The binder covers a patch of helices and loops on L-rhamnose mutarotase from Elsinoe, where acidic and basic side chains lie among a few hydrophobic ones. It is an antibody Fv, made of heavy and light variable domains.

Target sequence: MSSPKRVCQIVRLKPETFAEYKKIHDEIWPEVLEAIKTVNIGDYSIFLDERDHTLIGVFKYFGNDFDGDMAKFRQNPSMQKWWKITDDMQDTLVKGSTGSTDEKGWWVNLPELFRLE

Starting binder: VH: QVQLVQSGAEVKKPGASVKVSCKASGYTGNNFNTSWVRQAPGQGIEWMGWIFSNSGRTNYAQKVQGRVTMTTDRSTSTAYMDLRSLRSDDTAVYYCARYVPKPIRDGLYEDDGYVWGQGTTVTVSS VL: DVVMTQSPLSLPVTLGQPASISCRSSQSLKYDDGSPFLNWFQQRPGQSPRRLIYKASNRESGVPDRFSGSGSGTDFTLKISRVEAEDVGFYYCMQFLQLPFTFGGGTKVEIK

A model of the two together, with the target as the first chain:
Amino acid sequence: MSSPKRVCQIVRLKPETFAEYKKIHDEIWPEVLEAIKTVNIGDYSIFLDERDHTLIGVFKYFGNDFDGDMAKFRQNPSMQKWWKITDDMQDTLVKGSTGSTDEKGWWVNLPELFRLE
Amino acid sequence: QVQLVQSGAEVKKPGASVKVSCKASGYTGNNFNTSWVRQAPGQGIEWMGWIFSNSGRTNYAQKVQGRVTMTTDRSTSTAYMDLRSLRSDDTAVYYCARYVPKPIRDGLYEDDGYVWGQGTTVTVSS
Amino acid sequence: DVVMTQSPLSLPVTLGQPASISCRSSQSLKYDDGSPFLNWFQQRPGQSPRRLIYKASNRESGVPDRFSGSGSGTDFTLKISRVEAEDVGFYYCMQFLQLPFTFGGGTKVEIK
Repeated sequence: MSSPKRVCQIVRLKPETFAEYKKIHDEIWPEVLEAIKTVNIGDYSIFLDERDHTLIGVFKYFGNDFDGDMAKFRQNPSMQKWWKITDDMQDTLVKGSTGSTDEKGWWVNLPELFRLE
Repeated sequence: QVQLVQSGAEVKKPGASVKVSCKASGYTGNNFNTSWVRQAPGQGIEWMGWIFSNSGRTNYAQKVQGRVTMTTDRSTSTAYMDLRSLRSDDTAVYYCARYVPKPIRDGLYEDDGYVWGQGTTVTVSS
Repeated sequence: DVVMTQSPLSLPVTLGQPASISCRSSQSLKYDDGSPFLNWFQQRPGQSPRRLIYKASNRESGVPDRFSGSGSGTDFTLKISRVEAEDVGFYYCMQFLQLPFTFGGGTKVEIK
């Protein structure tokens, strides 16, 4: 089996919303967890660099059609409700993007420079 | 150098309403979180609530819940705070505040930090 | 709501001498990672507040090093090692761990 695709992406956190951001993830909606699993995402972590308030999302993708699964993900009604809340708390690095459902993107994908299995 | 410019002072009678505006000048994104606080004469600072321009979602402090409505106009980078059924103990200076993020790749943004408006004095007297 | 109590309410200080302001919260401000969710603000006469200290001990950019913050849990202190004329005004602590965010009652620092 080939190694799963790894995704690393960044966005900024509005620092005044940190406690609410952490709380909503601690109490993550079951339908959001289901949506994430349905599009073959696993091993998902979000890190924070408090020096500049950068959120760093890292996950593995285990599916066969990443672009197709991400298109389904963006159209999932539960994810759209979720992102309205989390987009509020974030500052995007993508010029002109209107939110997580925008095809321009919201989190900036970072290239993988090294991997050790 | 983002500045928040608030509307001018207001004098109101009990039972009236007041709407305070808070407009950003300089460069900001169209997804902003505006906080509102007030400071009664000779008193400390009281957090009233905040609004997210992206969703329109709000959280209000319990003391003003039911009497306050916060709104935004994303096209003008302006936030509004409407306080209804005014009482004499609503007499205060009202401030807006926003976090302004650090510049990203091209250096178009100012240094990050909280920016406060100049304040709007609202006087409620019979 | 988390109640924030400051002392003293008024602090007359001789120019060049230290000042110390206490802030106590009715609940722990310690987050799961141990970090304290307490800010300090300065409000000079006739001006809007500005943040001095973030998360109890981190000075904001441009804040003189004579300002320092300490404490954790429920007990916090702001110190000015040598008060200057420009330090006159009100100082507020604020918790930002849970909504609604709440401020201490303020401490007026003045030169005697």

All structures and effects described here are computed predictions, not measurements, and real binding may differ. Binder residues carry H: or L: for their chain, and target residues have no prefix. Numbering runs sequentially along each chain, not by an antibody scheme. Each variant is made from, and compared with, the best design so far, called the parent.

## Variant 1

Does H:F32V + H:D112E leave binding unchanged? No, predicted binding drops sharply.

In the parent, H:F32 in CDR-H1 only grazes K14, and H:D112 in CDR-H3 only grazes H53. With the ring removed and the acid lengthened, the binder cannot be placed reliably. Such faint contacts do not explain the loss. The starting design remains the parent.

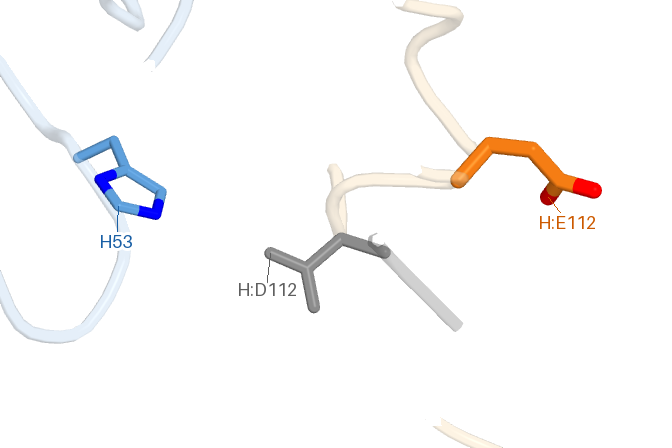
H:D112E is shown beside H53, with the old side chain gray, the new one orange and the target blue. These views use one predicted model apiece and draw its polar contacts as dashes; the discussion ignores those that don't recur across predictions.

## Variant 2

Does H:F32L + L:F37D leave binding intact? No, it severely impairs modelled binding.

L:F37 in CDR-L1 rests against F18, while H:F32 just reaches K14. The variant has no dependable pose and is dropped. Aspartate is plausibly a poor neighbour for an aromatic ring, though the heavy-chain substitution may contribute.

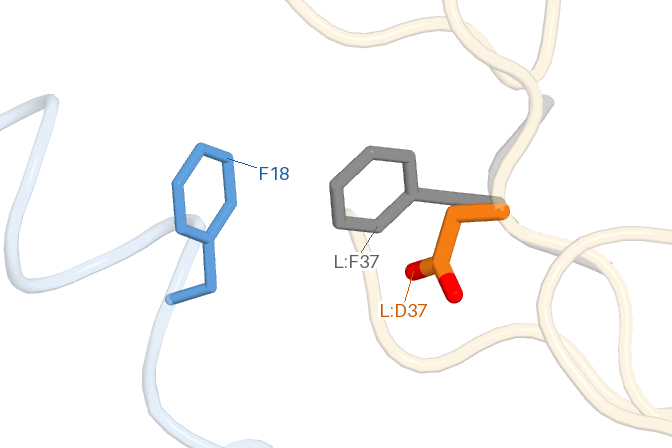
L:F37D is shown near F18, with the variant laid onto the parent's pose.

## Variant 3

Might H:P101T + H:Y114I make this a weaker binder? Yes, it is predicted to be much weaker.

Both positions lie in CDR-H3, where H:P101 sits against D91 and H:Y114 brushes E16. The variant's placement is uncertain. Replacing a rigid proline and a large ring could alter the loop's shape. The parent stays.

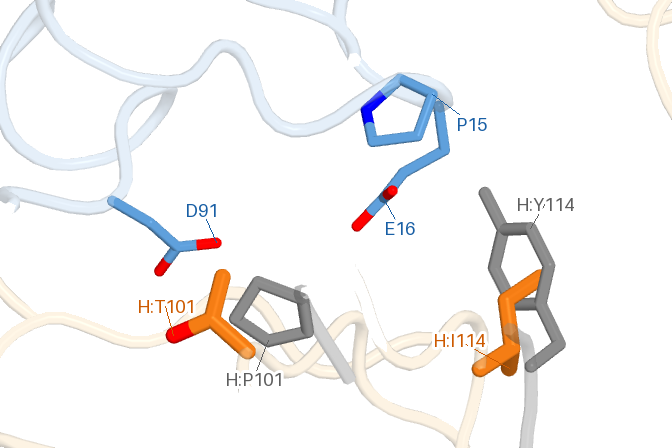
H:P101T + H:Y114I is shown with P15, E16 and D91.

## Variant 4

Is binding unchanged by H:R57K + L:Y31R? No, computed binding falls steeply.

In CDR-H2, H:K57 trades the arginine's packing against I85 for a salt bridge to E20. In CDR-L1, L:R31 keeps the tyrosine's contact with F18 but loses K22. Elsewhere CDR-H2 gains contacts, but H:N31 lets go of the Q90 backbone, and H:N33 of K14 and E16. These CDR-H1 losses may outweigh the gains. Neither substitution is kept.

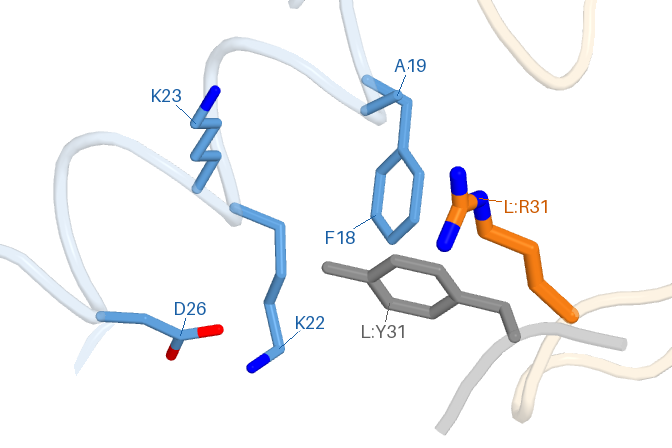
L:Y31R is shown with F18, A19, K22, K23 and D26.

## Variant 5

Does binding stay intact with H:S55Q + H:R105L? No, it is expected to suffer badly.

H:S55 in CDR-H2 hydrogen-bonds to D88 through both backbone and side chain, whereas H:R105 in CDR-H3 has no lasting target contact. No clear binding arrangement emerges for the variant, which is set aside. Glutamine may be too long to reproduce the serine's bonding.

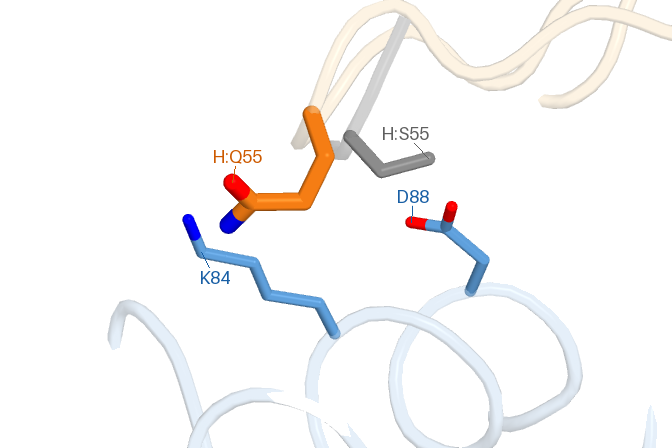
H:S55Q is shown beside K84 and D88.

## Variant 6

Would H:W50R + H:Y99I weaken the binder? No, it is predicted to bind more strongly.

In CDR-H2, H:W50 lies against E16 and T17, while H:R50 instead forms a salt bridge with E20. In CDR-H3, H:I99 contacts E16 where the tyrosine contacts P15 and H53. H:N33 gains a hydrogen bond to K14 and H:D112 a salt bridge to R12, although H:N54 loses its bond to D88.

Better charge pairing is a likely reason, but the credit cannot be divided between the substitutions. Both pass into the new parent.

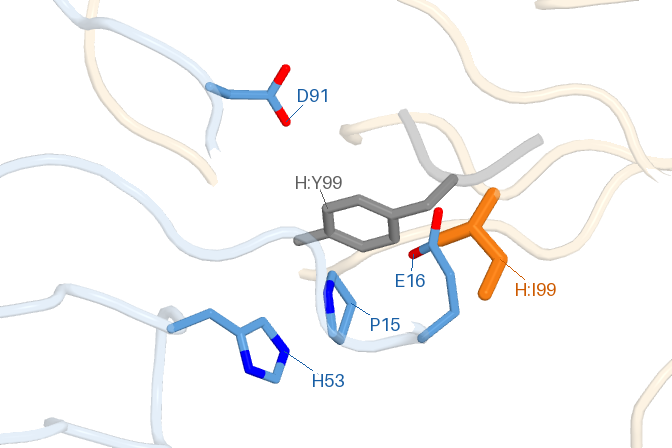
H:Y99I is shown with P15, E16, H53 and D91.

## Variant 7

Does H:R50W + L:D32S leave binding as it is? No, modelled binding goes down a long way.

The restored tryptophan returns to E16 and T17, giving up the E20 salt bridge. In CDR-L1, L:D32 pairs with K22 in the parent, but serine finds no regular partner. Losing either charge pair could account for the decline. The parent keeps both charged residues.

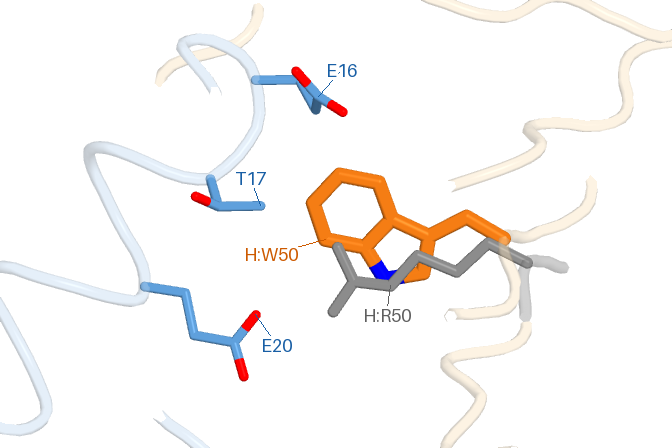
H:R50W is shown with E16, T17 and E20.

## Variant 8

Does H:N33I + H:S55N leave binding intact? No, predicted binding is greatly impaired.

H:N33 in CDR-H1 hydrogen-bonds to K14 and E16, which an isoleucine side chain cannot do. H:S55 fits against K84 and bonds to D88, and asparagine, like glutamine, may be too bulky there. These are inferences from the parent, since the variant has no trustworthy pose. It is discarded.

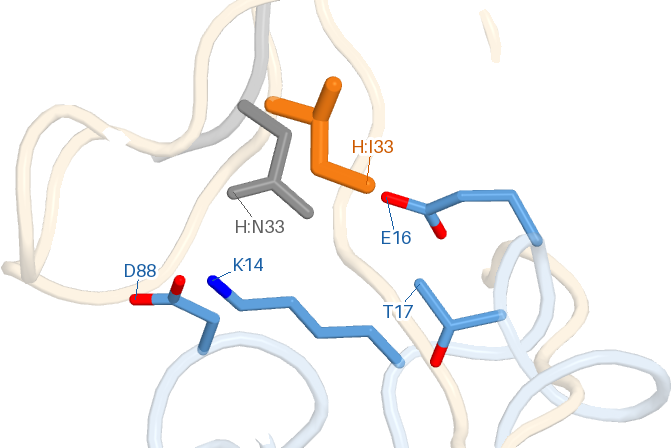
H:N33I is shown with K14, E16, T17 and D88, with the variant laid onto the parent's pose.

## Variant 9

Could H:F32P + L:F101G make the binder weaker? Yes, far weaker in the prediction.

H:P32 skims K14 just as phenylalanine does, and glycine removes the slight contact of L:F101, in CDR-L3, with E20. Yet the binder shifts, breaking the H:N31 bond to K14 and the H:D112 bridge to R12. The rings may support the binding loops from within, and the parent retains them.

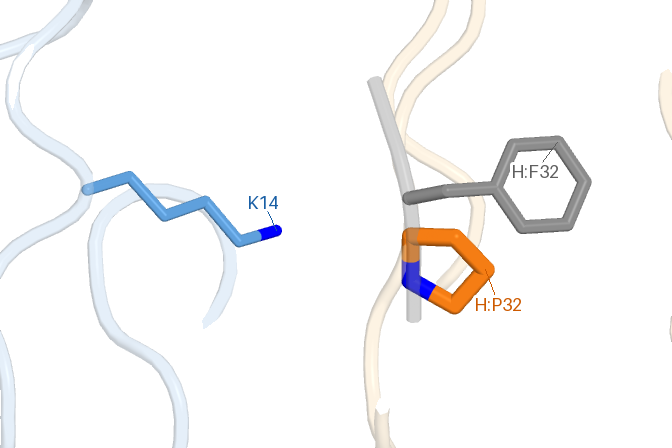
H:F32P is shown beside K14.

## Variant 10

Does H:P101R + L:Y31F leave binding unchanged? Yes, computed binding is about the same.

Where proline hardly reaches R12 and D91, H:R101 bonds to the D52 backbone but presses against the similarly charged R12. The H:D112 bridge to R12 disappears. Lacking the hydroxyl, L:F31 loses the hydrogen bond to D26 and moves from K23 and D26 toward F18 and A19, still touching K22. Gains and losses seem to cancel, and the parent stays.

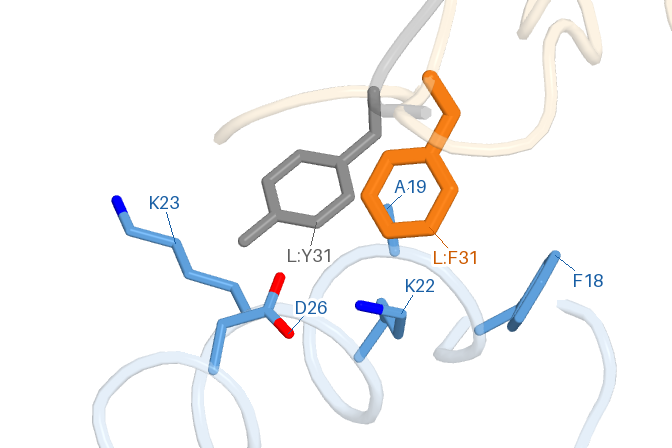
L:Y31F is shown with F18, A19, K22, K23 and D26.

## Variant 11

Is binding intact after H:N33E + H:F52N? No, the modelled loss is large.

In the parent, H:N33 bonds to K14 and E16, and H:F52 in CDR-H2 leans on D88. The variant docks differently. Both new side chains hydrogen-bond to T98, H:N52 also bonds to T101, and H:E33 lies near the like charge of D102. These contacts appear to be a poor exchange, and neither substitution is kept.

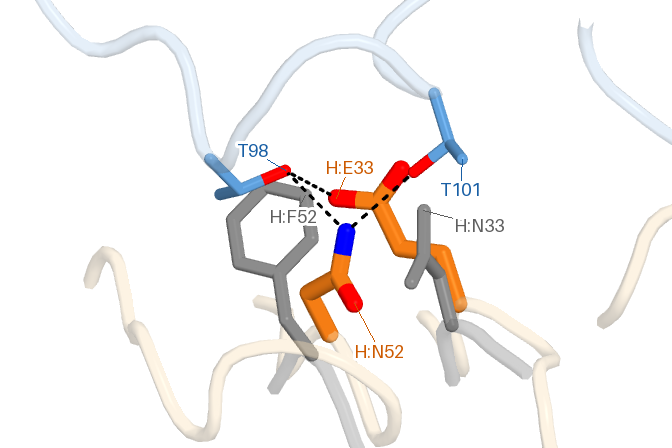
H:N33E + H:F52N is shown with T98 and T101, with the parent laid onto the new pose.

## Variant 12

Might H:N54K + H:D112R give a weaker binder? Not weaker: the prediction is for stronger binding.

H:N54 in CDR-H2 makes only glancing contacts. The longer lysine forms a salt bridge with D87, lies against W106 and bonds to the T98 backbone. H:R112 stays against P15 but swaps the aspartate's partner, R12, for D91. H:N31 also gains a hydrogen bond to D91, and H:Y109 in CDR-H3 engages R51.

Long, positive side chains seem to suit this acidic stretch, though neither is tested alone. Both are carried into the new parent.

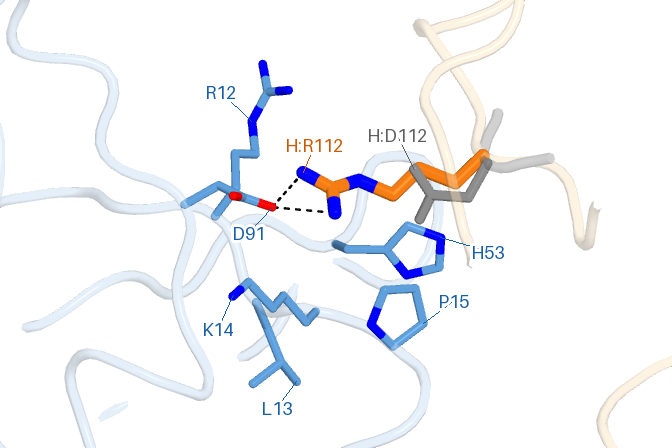
H:D112R is shown with R12, K14, P15, H53 and D91.

## Variant 13

Is binding unchanged by H:R57Y + H:I99Y? No, predicted binding goes down.

H:Y57 still contacts I85 and adds I24 and M89, but loses the arginine's salt bridge to D88. H:Y99 keeps E16 and loses P15. The binder moves, and H:N31 parts from K14, Q90 and D91. The extra hydrophobic contact apparently fails to repay these polar losses, so the parent stands.

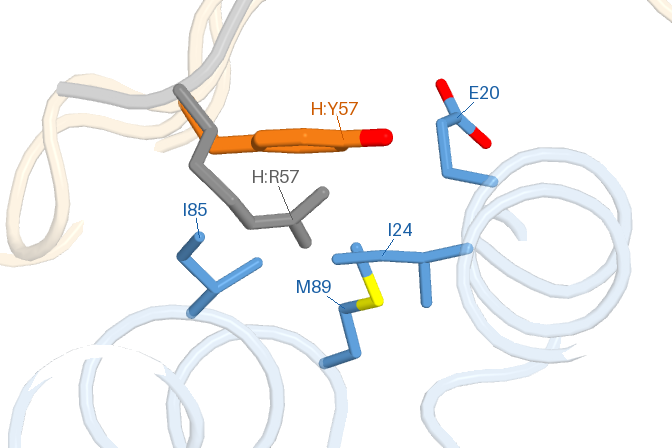
H:R57Y is shown with E20, I24, I85 and M89, with the parent laid onto the new pose.

## Variant 14

Does H:R57Y + L:L99F leave binding intact? No, it is expected to impair binding severely.

Tyrosine again removes the charge that pairs with D88, while phenylalanine enlarges a CDR-L3 residue that scarcely meets E20. The variant cannot be positioned with confidence and is dropped. A second loss with H:Y57 suggests that arginine suits this position, without isolating its effect.

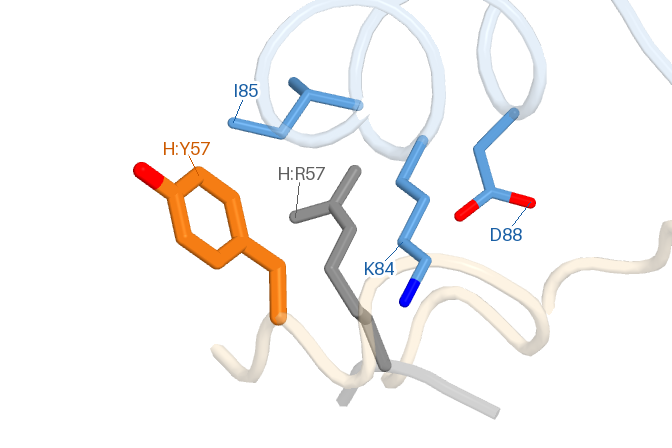
H:R57Y is shown with K84, I85 and D88.

## Variant 15

Would H:R50W + L:F37Y make this a weaker binder? Yes, its computed binding is much weaker.

H:W50 again exchanges the E20 salt bridge for contact with E16 and T17. L:Y37 keeps F18, loses A19 and hydrogen-bonds to E50. In the shifted pose H:R57 reaches E20, but CDR-H1 loses bonds to K14, Q90 and D91. Together with variant 7, this suggests that H:R50 helps seat the binder. The parent is retained.

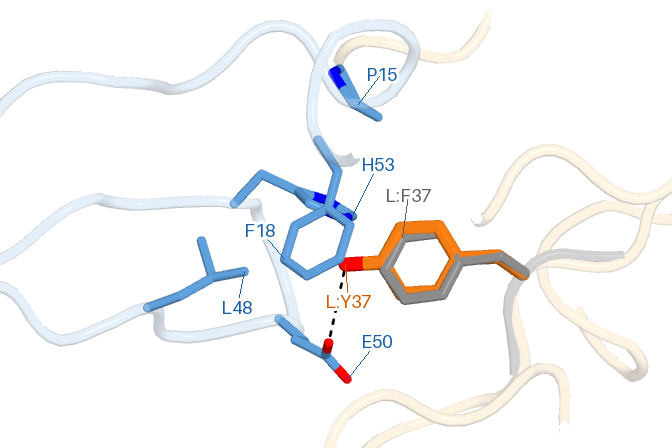
L:F37Y is shown with P15, F18, L48, E50 and H53, with the parent laid onto the new pose.

## Variant 16

Does H:N31D + H:K54R leave binding unchanged? No, modelled binding declines.

In CDR-H1, H:N31 hydrogen-bonds to K14, D91 and the Q90 backbone. Aspartate forms a salt bridge with K14, but lacks the amide's donor group and puts negative charge beside D91. H:R54 still touches D87 and bonds to the T98 backbone, without the lysine's salt bridge or W106 contact. H:Y109 also releases R51. Either substitution could be responsible, and neither is kept.

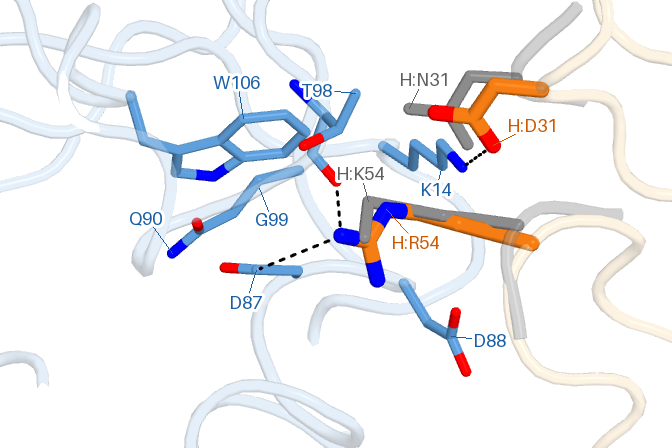
H:N31D + H:K54R is shown with K14, D87, Q90, T98 and W106.

## What the target favors

The best design is variant 12, which carries H:W50R + H:N54K + H:Y99I + H:D112R and is predicted to bind far better than the starting design.

Final binder: VH: QVQLVQSGAEVKKPGASVKVSCKASGYTGNNFNTSWVRQAPGQGIEWMGRIFSKSGRTNYAQKVQGRVTMTTDRSTSTAYMDLRSLRSDDTAVYYCARIVPKPIRDGLYEDRGYVWGQGTTVTVSS VL: DVVMTQSPLSLPVTLGQPASISCRSSQSLKYDDGSPFLNWFQQRPGQSPRRLIYKASNRESGVPDRFSGSGSGTDFTLKISRVEAEDVGFYYCMQFLQLPFTFGGGTKVEIK

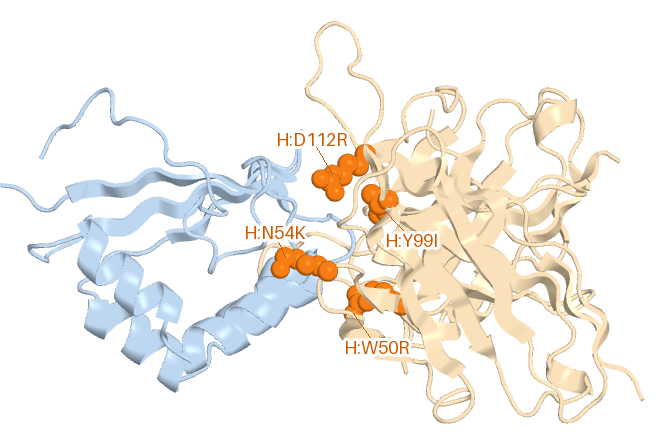
The whole final complex is shown with the target pale blue, the binder pale orange and the side chains that differ from the start as orange spheres.

Because substitutions come in pairs, preferences at single positions are inferences. The predictions favor positive heavy-chain residues facing the target's acids: H:R50 at E20, H:K54 at D87, H:R57 at D88 and H:R112 at D91. Beside them they favor compact, neutral hydrogen-bonding residues, with H:N31 at K14, Q90 and D91, H:N33 at K14 and E16, and H:S55 at D88.

Packing comes from aliphatic H:I99 against P15 and E16, and from the rings of H:F52 at D88, H:Y109 at R51 and L:F37 at F18. The light chain also matches charges, L:D32 with K22 and L:K55 with E50, and appears to accept either tyrosine or phenylalanine at L:31.

The predictions disfavor designs that trade the arginines at H:50 or H:57 for aromatic rings, enlarge H:S55, or put acids at H:31, H:33 or L:37. They also suggest keeping H:F32, despite its slight target contact. Throughout, they favor adding contacts while CDR-H1 keeps its hold around K14.